Side-chain swaps in a minibinder against a Dysgonomonas DUF3139 protein

The target is a DUF3139 domain-containing protein from Dysgonomonas, possibly just one domain of it. The site is a strand edge rich in aromatic residues, with arginines at one end, acidic residues at the other and a helix alongside.

Target sequence: MSNRRNRSTRGIFTLCLIAALLYISYQRFWYTEEEKITMFYEDNRFSFELLKDKISTSSEDEDLRIIDSLKKKLSVRRYWITYDTEDTAIIHLNVDFENYIPPFEYRYCVKGLEESENKEGPTLKKLNDNWGIFR

Starting binder, 67 residues: NEYVLRDAAGRVVARIRVGDGIITREYGDPFPGDLDPDSPEYRELRRQLRALERRFEAIRRARRRRR

Co-folded model of the target and the binder:
């Protein structure tokens, strides 16, 4: 009787694949929505700062191409800038990041998040003094 | 008051909204980044975008002077 249950290289390879898939599934289950969104910001911090700067400047044609490229990289679906009566900017980046994460907004507040919370309600997660996550 | 820029397909490319205490400059979804930069369509859209942004800056400057 041929026995495919002997410890073969195929059997070991299959078990390693199953273990890797279980590990990947486990990691996805353990990271909260908030943690994933935070990690995405930290992994792309330079791109977020560059996008904020380019959106803030009134424009050269090259800036529009850079903005389009950064929107695609960062999964920014829509963005806008608001200015209050003191001409203080808030930049809103609406993101549709992953199917199981509801749409949310990265927000840059020139005067800091404390000022935004006084006007627009609490942040979901503070990333630093000026950047936050809102829903 | 609202100023809207649309592309040839009717999609909103940019918008200015002027409220009592807030002005907003919004860009569309999707942004037409893949247009041929040599096309008359892209050139005209680009010209209109610059004009819209100049209007936005003028509104901001006028608000600062009134303060």
């Amino acid at each position: 009787m041929s026995n495919r249950r002997n410890r073969s290289t195929r059997g070991i390879f299959t078990l390693c694949l199953i273990a890797a898939l279980l590990y990947i599934s486990y990691q996805r289950f353990w990271y909260t929505e908030e943690e994933k969104i935070t990690m995405f910001y930290e992994d792309n911090r330079f791109s977020f700062e560059l996008l904020k700067d380019k959106i803030s400047t009134s424009s050269e044609d090259e800036d529009l191409r850079i903005i389009d490229s950064l929107k695609k990289k960062l999964s920014v679906r829509r963005y806008w800038i608001t200015y209050d009566t003191e001409d203080t900017a808030i930049i809103h980046l609406n993101v549709d990041f992953e199917n199981y994460i509801p749409p949310f907004e990265y927000r840059y507040c020139v005067k800091g998040l404390e000022e935004s919370e006084n006007k627009e309600g609490p942040t979901l997660k503070k990333l630093n003094d000026n950047w936050g996550i809102f829903r | 008051n609202e100023y809207v820029l649309r592309d040839a397909a009717g999609r909103v490319v940019a918008r200015i909204r002027v409220g009592d205490g807030i002005i907003t400059r919004e860009y569309g979804d999707p942004f037409p980044g893949d247009l041929d930069p040599d096309s008359p369509e892209y050139r005209e859209l680009r010209r209109q975008l610059r004009a819209l942004e100049r209007r936005f800056e003028a509104i901001r400057r006028a608000r600062r002077r009134r303060r």

Every structure and binding call here comes from computation, and none from experiment. Target residues are labelled as such; all others belong to the binder. At the start, the binder's third strand pairs with the backbone of target Y79, I81 and Y83, while arginines on its helix reach target D61 and D87.

Candidate 1. Following I23T, T24V and G33A, the binder is predicted to bind far less tightly than the starting design. In the pairing strand, I23 rests on target Y83 and T24 on target W80 and T82, while loop residue G33 grazes target D68. The candidate has no reliable docked position, so the three effects cannot be separated. The start remains the current lead.

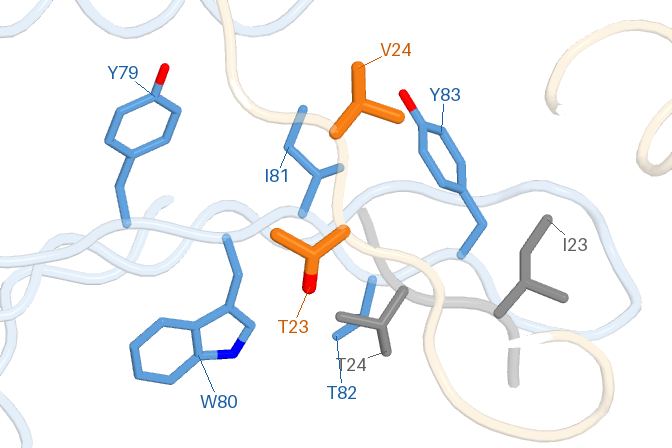
I23T and T24V, overlaid on the earlier pose by target Y79 to Y83, with old side chains gray, new ones orange and target residues blue. Throughout, dashed lines are the polar contacts of just the one model drawn; a bond that most other predictions lack is treated as absent in the text.

Candidate 2 tries R64V and R67N. Predicted call: reduces binding. Near the helix end, R64 forms a salt bridge with target D87, and terminal R67 lies against target T85 and E86. The new contacts are uncertain, but removing two positive charges beside an acidic patch plausibly costs attraction.

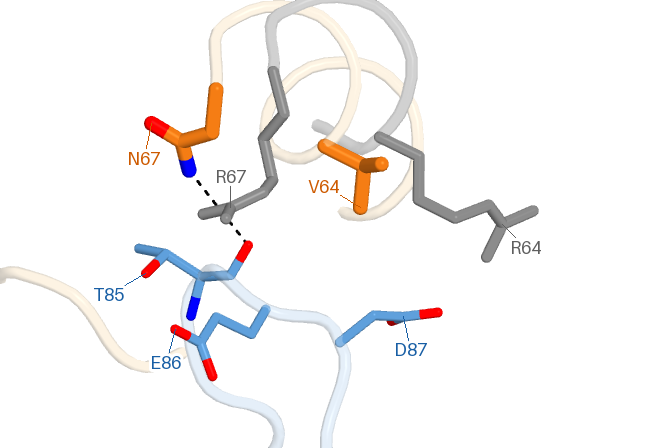
R64V and R67N beside target T85, E86 and D87.

Candidate 3. Modelled binding after E26M, F31Y and R64H is much weaker. In the current lead, strand residue E26 touches target W80 and loop residue F31 touches target L64. Histidine, shorter and mostly neutral, probably cannot replace the R64 bridge to target D87, though no dependable complex emerges to confirm this.

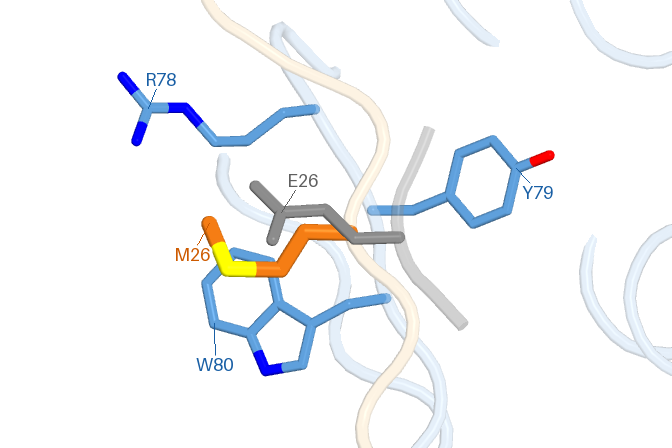
E26M beside target R78, Y79 and W80.

Candidate 4. Following I23L, R25M and E26Y, the binder is expected to bind more tightly, and this becomes the current lead. L23 and M25 keep the strand's backbone hydrogen bonds, but lose packing against target Y83 and I81 and a hydrogen bond to target I55. Y26 lies against both target R78 and W80, where glutamate reached only the tryptophan. An aromatic ring suits those flat side chains and may explain the gain, although the swaps come together.

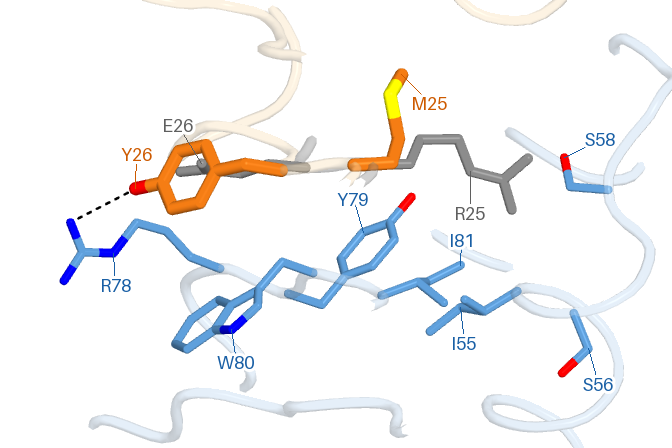
R25M and E26Y with target I55, R78, W80 and I81.

Candidate 5 looks at I22D and L49A. Predicted call: greatly reduces binding. I22, in the loop before the pairing strand, touches target T82, while helix residue L49 has no lasting target contact. The candidate cannot be placed with confidence. The new charge could be responsible, or the smaller side chain at 49 could loosen the binder's own fold.

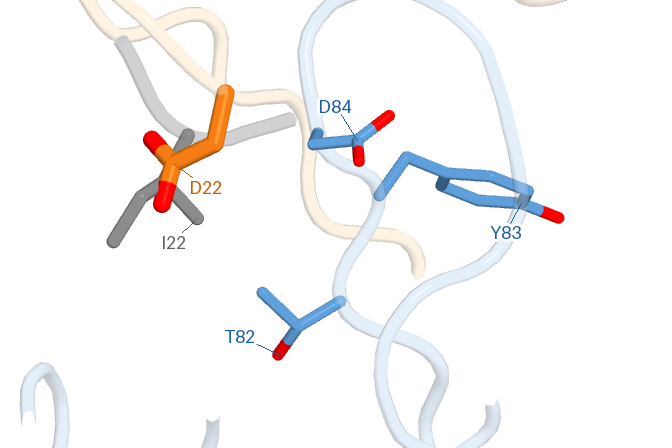
I22D near target T82, Y83 and D84.

Candidate 6. Computed binding after Y27F, R50L and R67E is far weaker. Strand residue Y27 pairs with and leans on target Y79, helix residue R50 bridges to target D61, and R67 now only brushes target T85 and E86. Docking is unresolved, but deleting a salt bridge and putting glutamate near an acidic patch both look unfavorable.

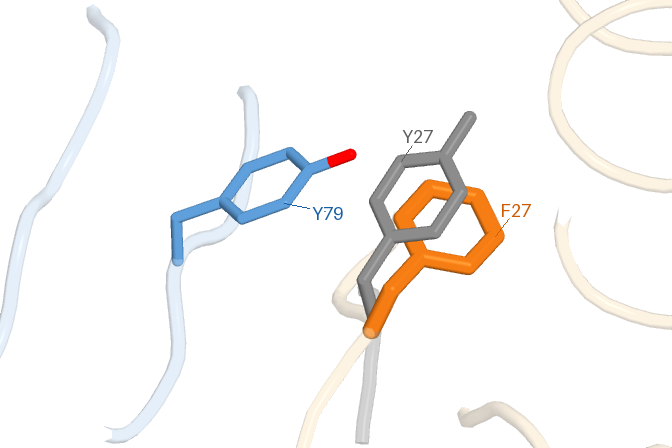
Y27F next to target Y79.

Candidate 7. Following L23V, M25R and Y26E, the binder is predicted to hold the target far less tightly. Two swaps restore starting residues, removing the ring that covers target R78 and W80, and valine shortens the residue paired with target Y83. No trustworthy arrangement results. This fits a useful Y26, though valine may contribute to the loss.

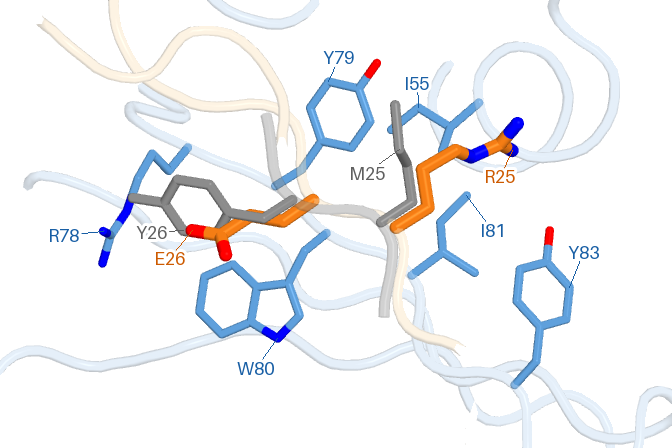
M25R and Y26E with target I55, R78, W80 and I81.

Candidate 8 tries R15A, I22D and D29E. Predicted call: enhances binding, so all three carry forward. Position 15, on the second strand, makes no steady target contact either way. D22 touches target T82 as isoleucine did, and T24 switches from packing against that threonine to hydrogen bonding with it. In the loop after the pairing strand, D29 bridged only to target R77, whereas the longer E29 bridges to target R77 and R78, a plausible source of the gain. Aspartate is tolerated at 22 here, which shifts suspicion in candidate 5 toward L49A.

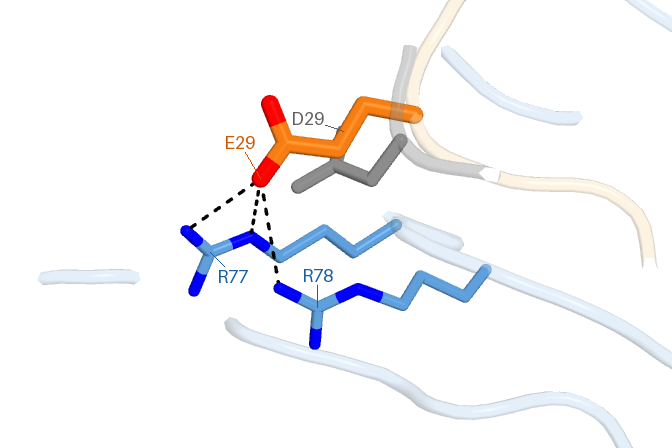
D29E beside target R77 and R78.

Candidate 9. Predicted binding after L23V, G28R and R60N is much weaker. In the current lead, L23 pairs with target Y83, the G28 loop backbone bonds to target K71, and helix residue R60 engages both target Y83 and D87. Asparagine lacks arginine's reach and charge, and replacing glycine may strain the loop, but without a credible complex these remain guesses.

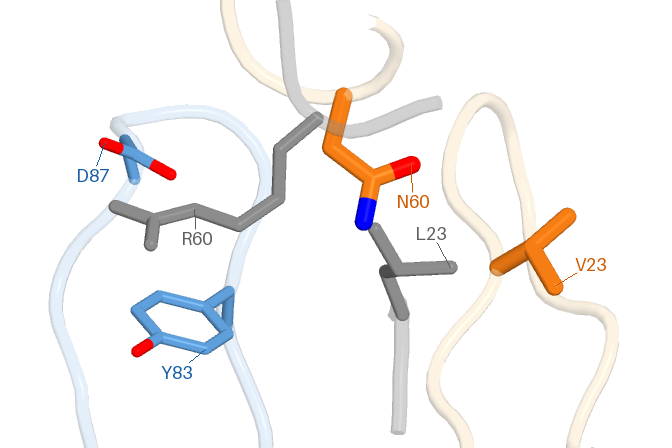
R60N and L23V, overlaid on the earlier pose, with target Y83 and D87.

Candidate 10. Following L23Y, E53Y and F56I, the binder is expected to bind far less tightly. On the helix, E53 only skims target L64, while F56 rests on target Y83, the backbone partner of L23. The new geometry is uncertain. Adding one ring and removing another may upset the fit around that tyrosine.

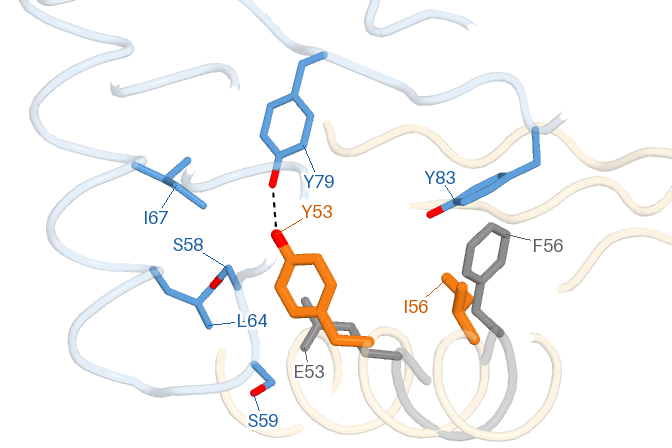
E53Y and F56I among target S59, L64, Y79 and Y83.

Candidate 11 looks at E44R and R61A. Predicted call: enhances binding, making this the current lead. Neither helix position holds a target contact before or after, yet loop residues F31 and P32 now settle against target L64. The effect appears indirect, and the contacts do not show how it arises.

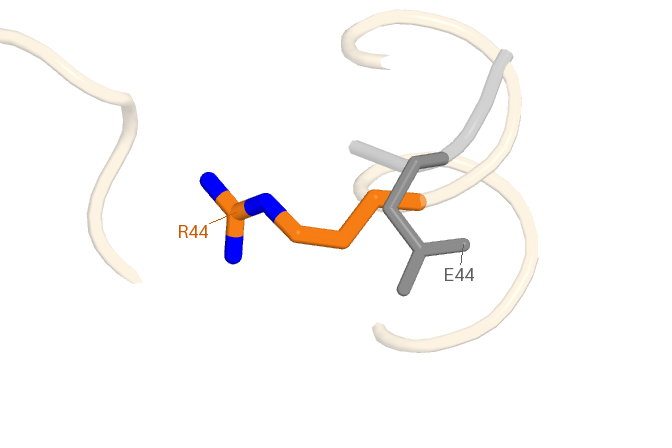
E44R, with no target residue near enough to draw.

Candidate 12. Modelled binding after M25Y and R60L is far weaker. M25 pairs with target I81 through its backbone, and a bulky ring may fit poorly there. Leucine can supply neither the R60 hydrogen bond to target Y83 nor its salt bridge to target D87. The candidate finds no convincing placement, and either swap could be the cause.

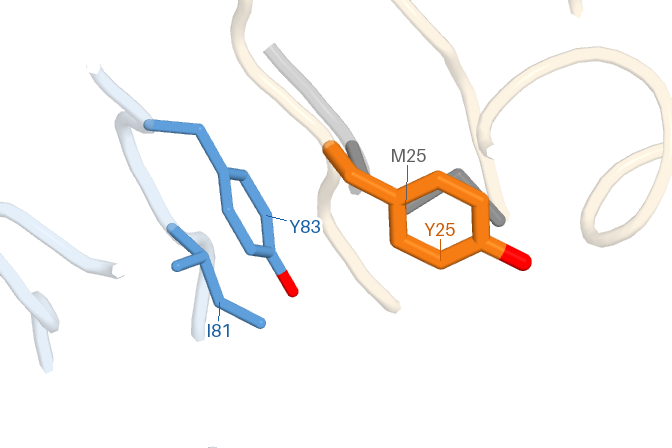
M25Y near target I81 and Y83.

Candidate 13. Following R60Y and R64N, the binder is predicted to bind much less tightly. These arginines sit one helical turn apart, and both bridge to target D87. Their replacements cannot be located reliably on the target, but both are neutral, so the loss likely reflects an aspartate left without its charge partners.

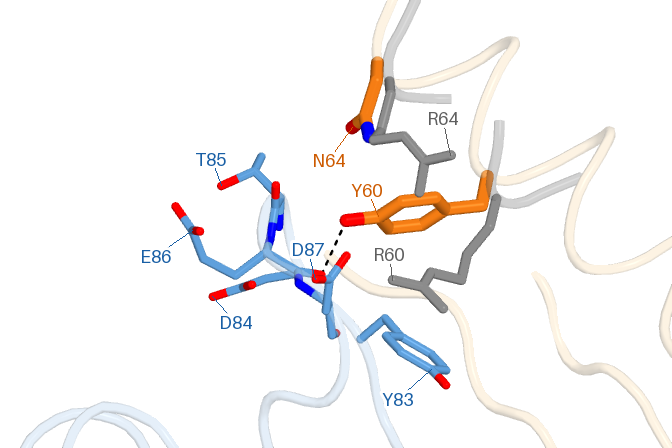
R60Y and R64N along target Y83 to D87.

Candidate 14 tries L23F and T24Y. Predicted call: sharply reduces binding. F23 keeps the backbone bond and adds packing against target Y83. Y24 touches target W80 and T82 but gives up threonine's hydrogen bond to the latter. Elsewhere E29 gains packing against target R77, while F31 and P32 leave target L64 and R46 loses its bridge to target D61. Extra bulk on the strand may tip the binder away from the target helix.

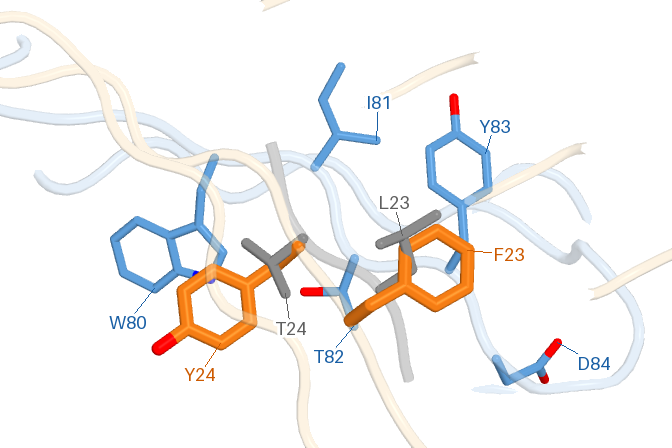
L23F and T24Y along target W80 to D84.

Candidate 15. Computed binding after Y27F, P32W and R60Y is weaker. F27 keeps the same contacts with target Y79. W32 stays on target L64 and trades target R65 for target D68, while F31 loses its hold on that leucine. Y60 still rests on target Y83 but no longer hydrogen bonds to it, and its link to target D87 drops from salt bridge to hydrogen bond. The lost charge or the rearranged loop could each account for this.

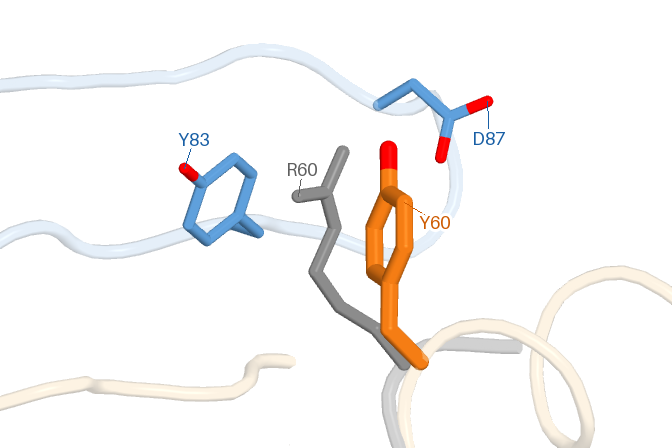
R60Y with target Y83 and D87.

Candidate 16. Following Y26E and G33A, the binder is expected to bind far less tightly. E26 retains target W80 but loses target R78, despite the opposite charges. Position 33 stays at the fringe near target D68, yet F31 and P32 come off target L64. The ring at 26 probably matters, and the loop may also need glycine's flexibility.

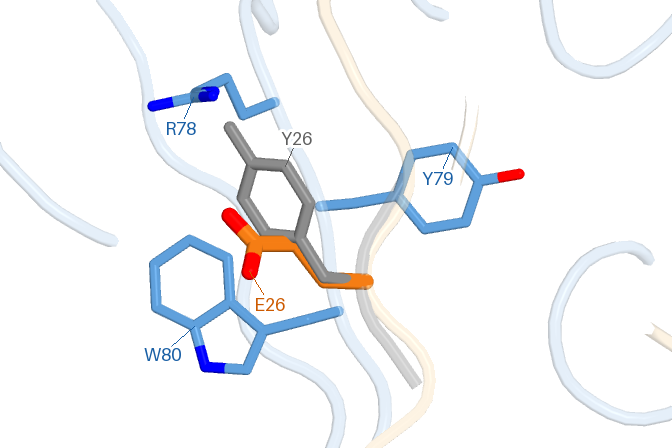
Y26E beside target R78, Y79 and W80.

The best design overall is candidate 11, carrying R15A, I22D, I23L, R25M, E26Y, D29E, E44R and R61A. Its predicted binding is far stronger than that of the start, and its interface is modelled with confidence.

Final sequence: NEYVLRDAAGRVVAAIRVGDGDLTMYYGEPFPGDLDPDSPEYRRLRRQLRALERRFEAIRAARRRRR

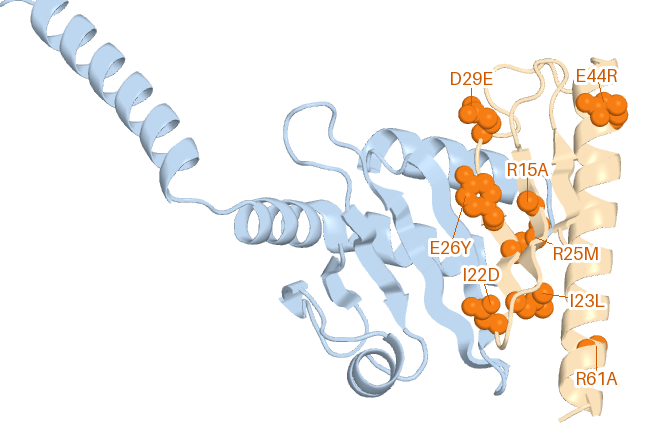
The whole final complex, with the target pale blue, the binder pale orange and side chains that differ from the start as orange spheres.

The predictions favor a binder whose residues 21 to 27 pair backbone to backbone with target T85, Y83, I81 and Y79. Along this stretch they favor leucine at 23, a small hydrogen-bonding threonine at 24, methionine at 25 and an aromatic ring at 26 over target R78 and W80. Glutamate at 29 appears to suit the nearby target arginines, and F31 and P32 give target L64 a nonpolar cover. On the helix, they favor F56 against target Y83 and two arginine pairs: R46 and R50 for target D61, and R60 and R64 for target D87.

Since no swap is tried alone, these preferences are inferred from combinations. The predictions argue against neutralizing the bridging arginines, returning to glutamate at 26, putting valine, threonine or a ring at 23, and replacing the loop glycines. They also disfavor added bulk that gains local packing while contacts with target D61 and L64 slip away.